Designing a nanobody against ribosomal protein bS16

The target is bS16, a protein of the small subunit of the bacterial ribosome. The site spans a stretch of beta strand, a neighbouring helix and the loops around them.

Target sequence: MSVKIRLKRMGMKKKPFYRVVVADERSPRDGRFIEEIGYYDPMTEPATVKIDVESAKQWLKNGAQPTDTARVLLKKSGVIEG

Starting nanobody: QLQLVESGGGLVQAGGSLRLSCTASGSISIMGWFRQGPGKEREFVASIRWSDGTTYYADSVKGRFTISRDNAKNTLYLQMNSLKSEDTAVYYCAARAEVYYEVSRRHWGKGTRVTVSS

Predicted structure:
Amino acid sequence: MSVKIRLKRMGMKKKPFYRVVVADERSPRDGRFIEEIGYYDPMTEPATVKIDVESAKQWLKNGAQPTDTARVLLKKSGVIEG
Amino acid sequence: QLQLVESGGGLVQAGGSLRLSCTASGSISIMGWFRQGPGKEREFVASIRWSDGTTYYADSVKGRFTISRDNAKNTLYLQMNSLKSEDTAVYYCAARAEVYYEVSRRHWGKGTRVTVSS
Repeated sequence: MSVKIRLKRMGMKKKPFYRVVVADERSPRDGRFIEEIGYYDPMTEPATVKIDVESAKQWLKNGAQPTDTARVLLKKSGVIEG
Repeated sequence: QLQLVESGGGLVQAGGSLRLSCTASGSISIMGWFRQGPGKEREFVASIRWSDGTTYYADSVKGRFTISRDNAKNTLYLQMNSLKSEDTAVYYCAARAEVYYEVSRRHWGKGTRVTVSS
């Protein structure tokens, strides 16, 4: 199974909110996902990033590939270096 | 707090079947099964989203394993058919509590051993 860690946009126009999800690579970006492991709320001050670090690390060990945007959040949360 | 109790493991011959159960003591957003074979990393097997019953399977078990639930008993099942020696592992029930406005951490059961003999 090839899986990705990616952002799923939620919320209303001008009020973005993102869920950090693990999904099969064949799934549409905003479609079905295996599980939600965090969220990103850019509307708070400062912006809120919450990631279940243990689960994220386990998915990465199992071969999950983060998208570029998810990678930024994983770095901010200490899941990966950078 | 969320507690998970697994059962149903045992010794079975290759080609055989087993059914695992896991009962949860709280509100669930998602439940699933992971397994850890000798000398291996814990790996995903299958999951079910509690709200709508959506299921996912690792490719290695697709077509052989079926995950299901009983909402009334707050219980998760894994029907394992056509078992192979490589399915030998400790199987762990895992779940996320249903919490308001948060992503809960994943909770783990103590595991139940499945041994598939040739």

All structures and binding effects described here are predicted rather than measured. Numbering runs sequentially along each chain, not by an antibody scheme. Every substitution is in the nanobody, and each variant is compared with the parent, the best design so far. Substitutions carry forward only when a variant becomes the parent.

Problem: Binder R96, in the third antigen-binding loop (CDR3), forms salt bridges with target E35 and D52 and a hydrogen bond to target S55. What does R96H do?

Solution: The modelled interface deteriorates, and no reliable binding pose emerges. Histidine is shorter and mostly uncharged, so it probably cannot link these acidic side chains.

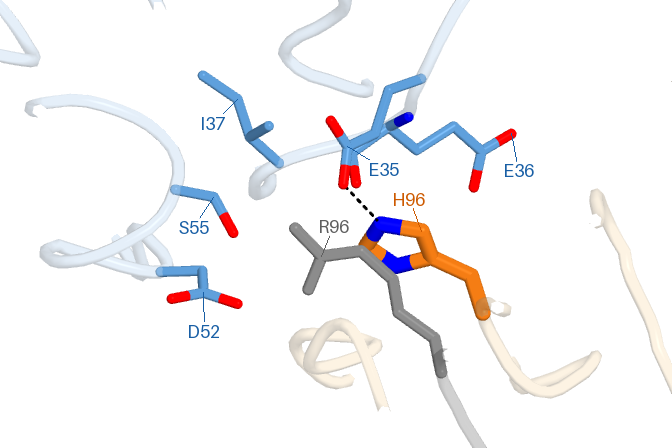
R96H near target E35, D52 and S55, with the old side chain gray, the new one orange and target residues blue. The close-ups each come from a single predicted structure, whose polar contacts are dashed; some don't hold up in repeat predictions, and the text doesn't count them.

Problem: Binder Y100, also in CDR3, makes no lasting contact with the target. How does Y100P fare?

Solution: The modelled interface improves greatly, and this variant becomes the parent. Proline makes no lasting contact either, and binder R42 loses a backbone hydrogen bond to target Q58. The contacts do not explain the gain, though proline may stiffen the loop in a useful shape.

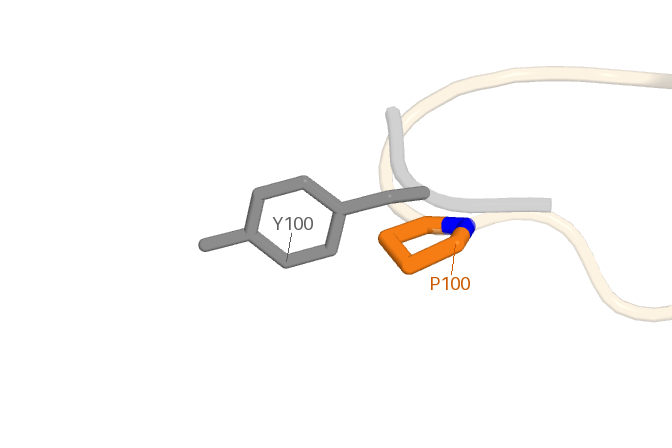
Y100P, with no target residue near enough to draw.

Problem: Binder I30 rests against target E35, while binder R49 hydrogen-bonds to the backbone of target F33. What follows from I30T+R49Q?

Solution: The pair makes the modelled interface deteriorate. T30 has no stable contact, Q49 bonds to the backbone of target I34, and binder R96 gains contacts with target E35 and E36. Lost packing at position 30 may matter, but neither substitution is isolated.

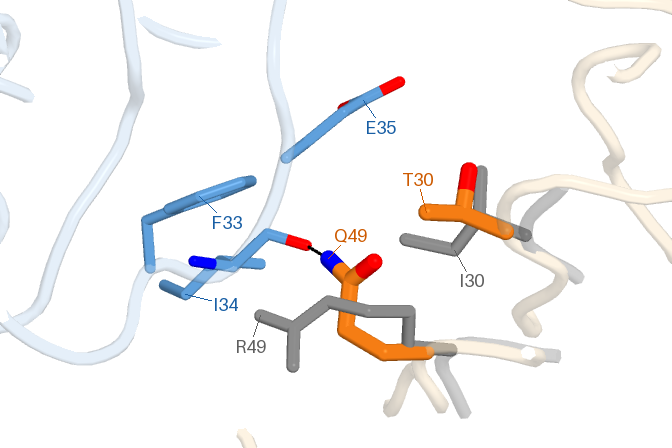
I30T+R49Q beside target F33, I34 and E35.

Problem: Binder T54 only grazes R32, in a target loop. What happens with T54R?

Solution: Here the modelled interface deteriorates. The new arginine lies against target R32, and repulsion between their positive charges probably outweighs the added contact.

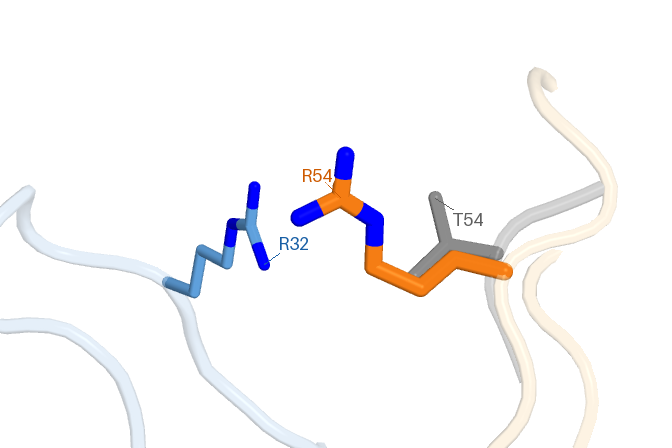
T54R beside target R32.

Problem: Binder I30 touches target E35, and binder R96 engages target E35, D52 and S55. What does I30T+R96H do?

Solution: The modelled interface deteriorates sharply, leaving no dependable pose. The loss is larger than with R96H alone, which hints at a cost from I30T, although the parent has also changed.

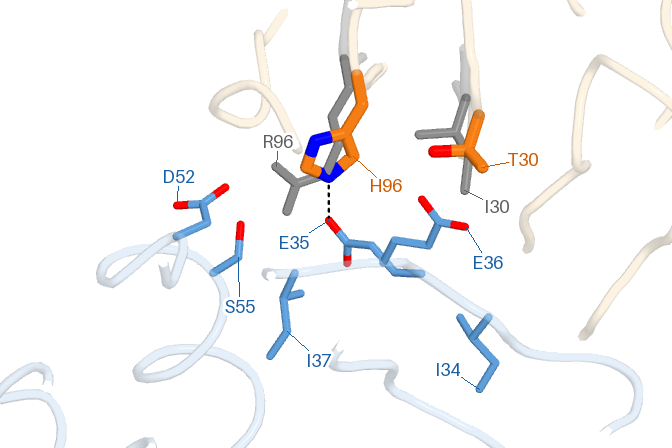
I30T+R96H near target I34, E35, D52 and S55.

Problem: Binder V103 lies against target strand residues E36, I37 and G38, while binder R96 pairs with target E35 and D52. How does R96Y+V103T fare?

Solution: A large deterioration of the modelled interface follows, with no trustworthy pose. Tyrosine removes a charge and threonine adds polarity at a packing site, so either could be responsible.

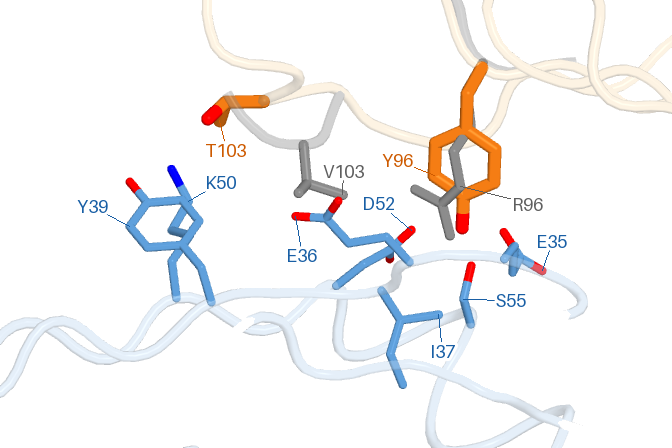
R96Y+V103T overlaid on the parent's pose, near target E35, E36, I37 and D52.

Problem: Binder E102 forms a salt bridge with target K50. What is the effect of E102D?

Solution: The modelled interface deteriorates. Aspartate keeps the salt bridge, so the contacts offer no clear explanation. Its shorter reach may make the pairing more strained.

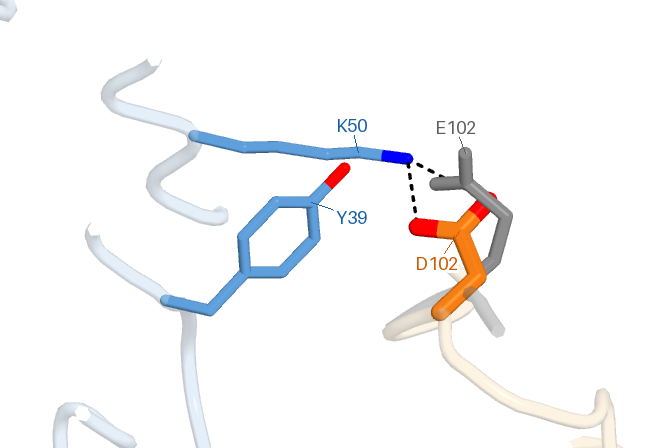
E102D beside target Y39 and K50.

Problem: Binder R96 pairs with target E35 and D52, and binder E102 with target K50. What comes of R96I+E102W?

Solution: The modelled interface deteriorates badly, and the nanobody cannot be placed with confidence. Neither hydrophobic replacement can form a salt bridge, which probably leaves CDR3 poorly matched to this charged surface.

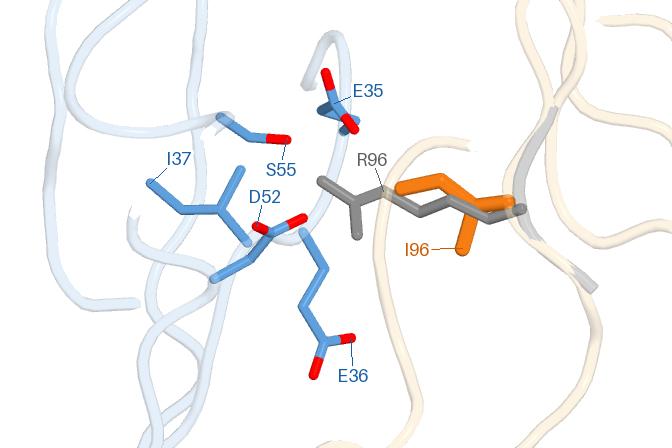
R96I overlaid on the parent's pose, near target E35, D52 and S55.

Problem: Binder V103 sits against target E36, I37 and G38. Binder R106 forms a salt bridge with target E35, touches target S55 and hydrogen-bonds to target Q58. What about V103L+R106Y?

Solution: Together they make the modelled interface deteriorate severely, and the pose is uncertain. Leucine may crowd the strand and tyrosine cannot supply arginine's charge, but their separate costs are unknown.

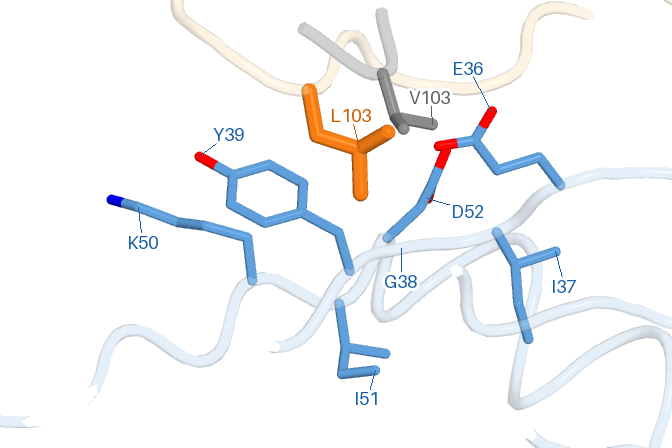
V103L near target E36, I37, G38 and Y39.

Problem: Binder R96 links target E35, D52 and S55. What does R96Y do on its own?

Solution: The modelled interface deteriorates greatly, with no reliable pose. This substitution is therefore damaging even without V103T, probably because a rigid, neutral ring cannot replace arginine between acidic partners.

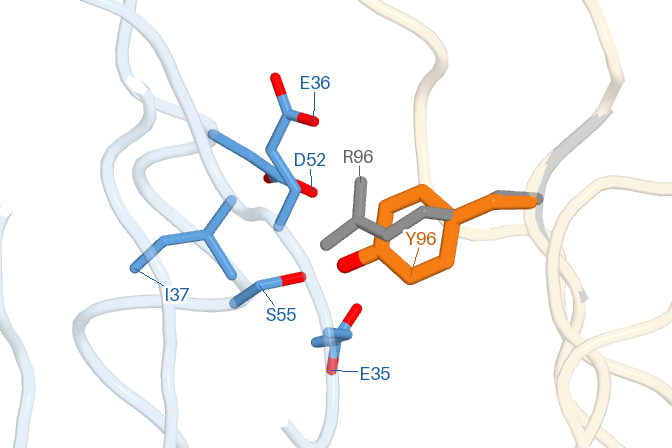
R96Y overlaid on the parent's pose, near target E35, D52 and S55.

Problem: Binder Y56 covers target R32, F33 and I34, hydrogen-bonding to R32 and the F33 backbone. Binder E102 pairs with target K50. How does Y56D+E102W turn out?

Solution: There is a steep deterioration in the modelled interface, and no convincing pose is found. Loss of the tyrosine's broad packing surface, loss of the salt bridge or the bulk of tryptophan could each contribute.

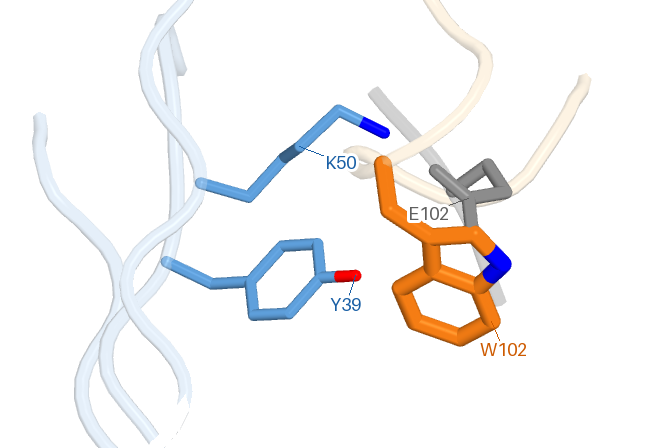
E102W overlaid on the parent's pose, near target Y39 and K50.

Problem: Binder S47 just brushes target I34, while binder R106 engages target E35, S55 and Q58. What does S47W+R106T do?

Solution: The modelled interface deteriorates heavily, leaving the binding geometry unresolved. Threonine lacks arginine's reach and charge, and tryptophan may be too large for the space around position 47.

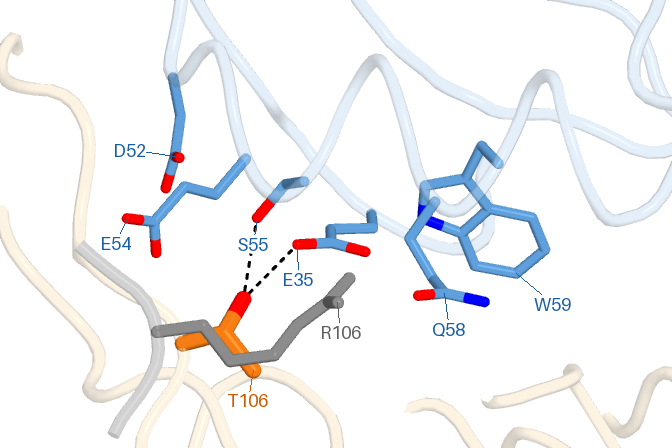
R106T near target E35, S55 and Q58.

Problem: Binder S47 is in marginal contact with target I34, and binder R49 bonds to the backbone of target F33. What happens with S47R+R49Q?

Solution: The modelled interface improves, and both substitutions join Y100P in the parent. R47 hydrogen-bonds to the backbone of target F33 and I34, while Q49 has no lasting contact. These bonds may outweigh both the nearby positive charge of target R32 and the contacts that binder I30, F34 and F44 lose with target E35, Q58 and N62, respectively.

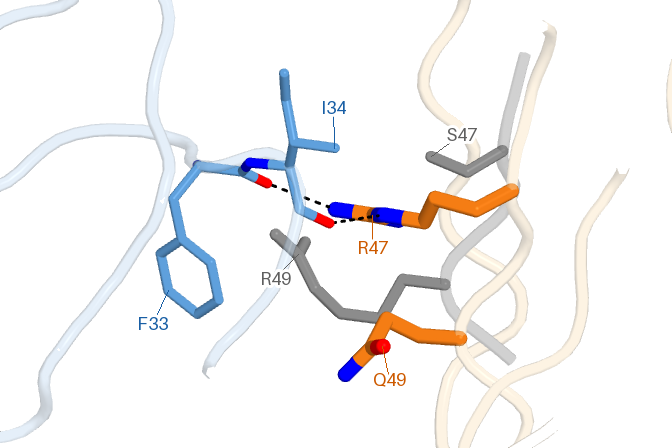
S47R+R49Q beside target F33 and I34.

Problem: Binder I30 now only skims target I34 and E35, and binder R47 holds the backbone of target F33 and I34. How does I30W+R47M fare?

Solution: The modelled interface deteriorates sharply. W30 lies against target E35 and hydrogen-bonds to it, M47 touches target I34, and binder Q49 takes over the backbone bonds. However, binder R42, F44 and T55 lose contacts with target N62, I34 and R32, respectively, suggesting an unfavorable shift in how the nanobody sits.

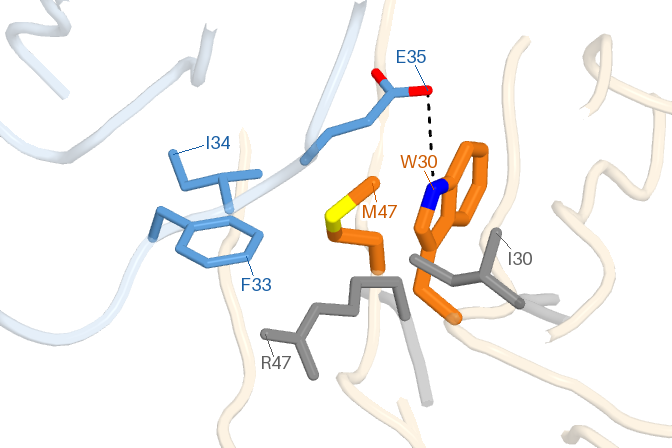
I30W+R47M beside target F33, I34 and E35.

Problem: Binder V103 nestles against target E36, I37 and G38. What is the effect of V103S?

Solution: This single change makes the modelled interface deteriorate greatly, with no dependable pose. Small, polar serine probably cannot reproduce valine's close nonpolar fit against the strand.

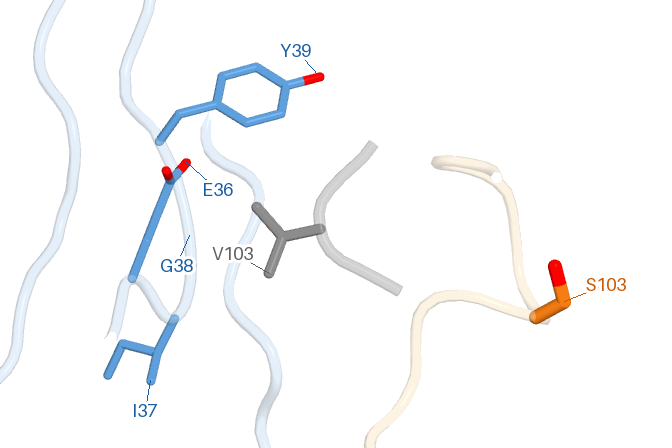
V103S overlaid on the parent's pose, near target E36, I37 and G38.

Problem: Binder I30 lightly touches target I34 and E35, and binder R105 scarcely reaches target D52. What comes of I30K+R105H?

Solution: The modelled interface deteriorates by a wide margin. K30 meets target E35 without forming a salt bridge, H105 still grazes target D52, and binder E41 gains a hydrogen bond to target Q58. These contacts do not account for the loss.

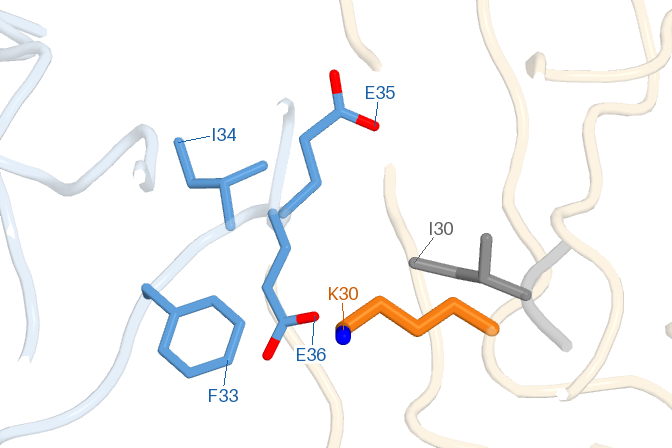
I30K near target F33, I34, E35 and E36.

Problem: Binder T54 now has no consistent target contact, and binder Y101 only brushes target Y39. What does T54S+Y101G do?

Solution: With this pair the modelled interface improves, and the variant becomes the parent. Contacts at both positions are essentially unchanged, so the cause is unclear. Glycine beside binder P100 might ease a turn in CDR3, but serine could also contribute.

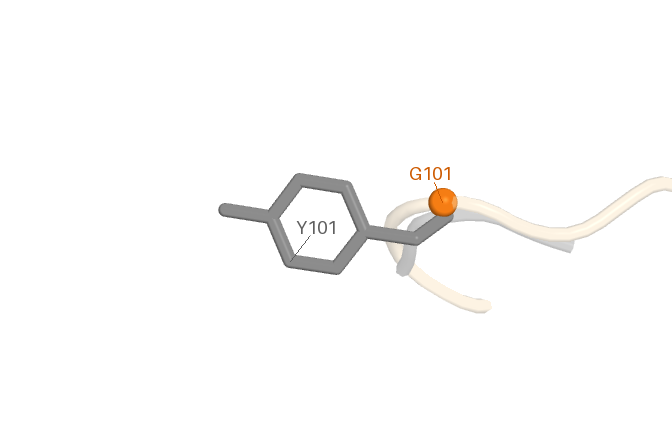
Y101G, with no target residue near enough to draw.

Problem: Binder R47 bonds to the backbone of target F33 and I34, and binder R96 to target E35, D52 and S55. What follows from R47S+R96K?

Solution: The modelled interface deteriorates severely. S47 merely grazes target I34, while K96 keeps the salt bridges but trades the bond to target S55 for one to the backbone of target E36. Other contacts shift too, and either substitution could be responsible.

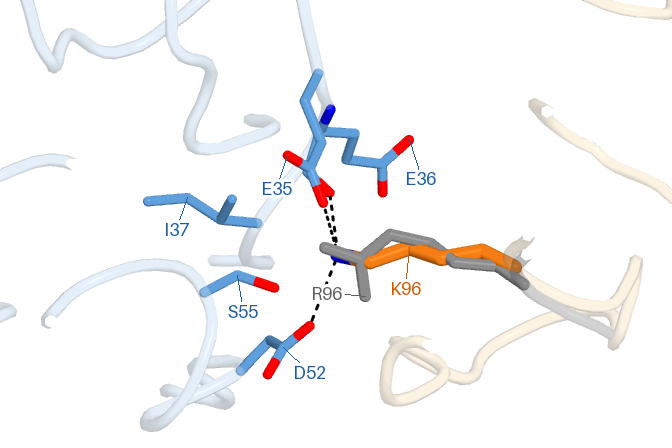
R96K, from R47S+R96K, near target E35, E36, D52 and S55.

Problem: Binder R96 pairs with target E35 and D52 and hydrogen-bonds to target S55. How does R96K fare alone?

Solution: Again the modelled interface deteriorates greatly. Lysine keeps the salt bridges and bonds to the backbone of target E36, but misses target S55, and binder Y56 loses its packing against target F33. Charge alone seems insufficient: arginine's flat, branched tip probably reaches partners that lysine cannot hold at once.

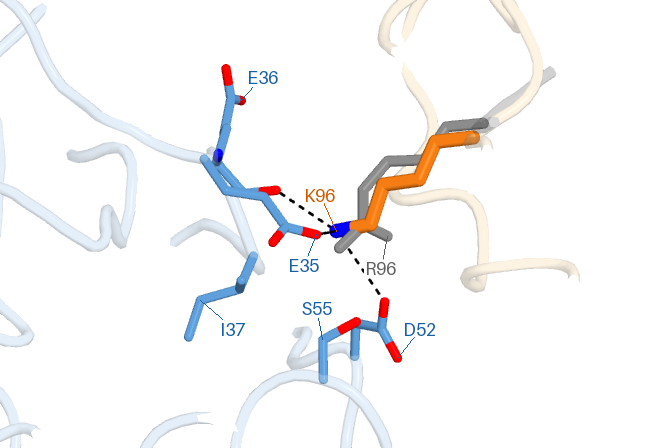
R96K near target E35, E36, D52 and S55.

The best design overall carries S47R+R49Q+T54S+Y100P+Y101G. Its interface is confidently predicted and, as modelled, greatly improved over the start.

Final nanobody: QLQLVESGGGLVQAGGSLRLSCTASGSISIMGWFRQGPGKEREFVARIQWSDGSTYYADSVKGRFTISRDNAKNTLYLQMNSLKSEDTAVYYCAARAEVPGEVSRRHWGKGTRVTVSS

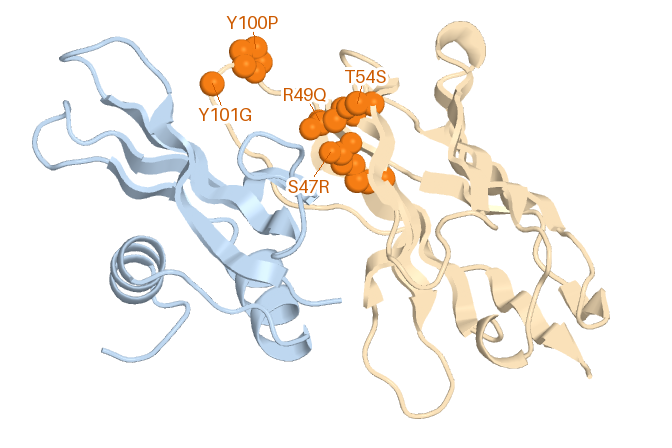
The final complex, with the target pale blue, the binder pale orange and side chains that differ from the start as orange spheres.

For this target, the predictions favor arginine at binder position 96, linking target E35, D52 and S55, and a compact nonpolar valine at 103 against target E36 to G38. They also prefer glutamate to aspartate at binder 102. Paired substitutions give less direct support to binder R106 facing target E35 and S55, aromatic Y56 over target R32 to I34, and R47, introduced with Q49, bonding to the target backbone. Binder F44, never varied, adds hydrophobic contact with target I34 and W59. Where contact is slight or absent, the predictions favor binder P100 and the pairing of S54 with G101, possibly for loop shape.

The changes they disfavor are replacing binder R96, even with lysine, putting a small polar residue at binder 103, and placing arginine at binder 54 against target R32.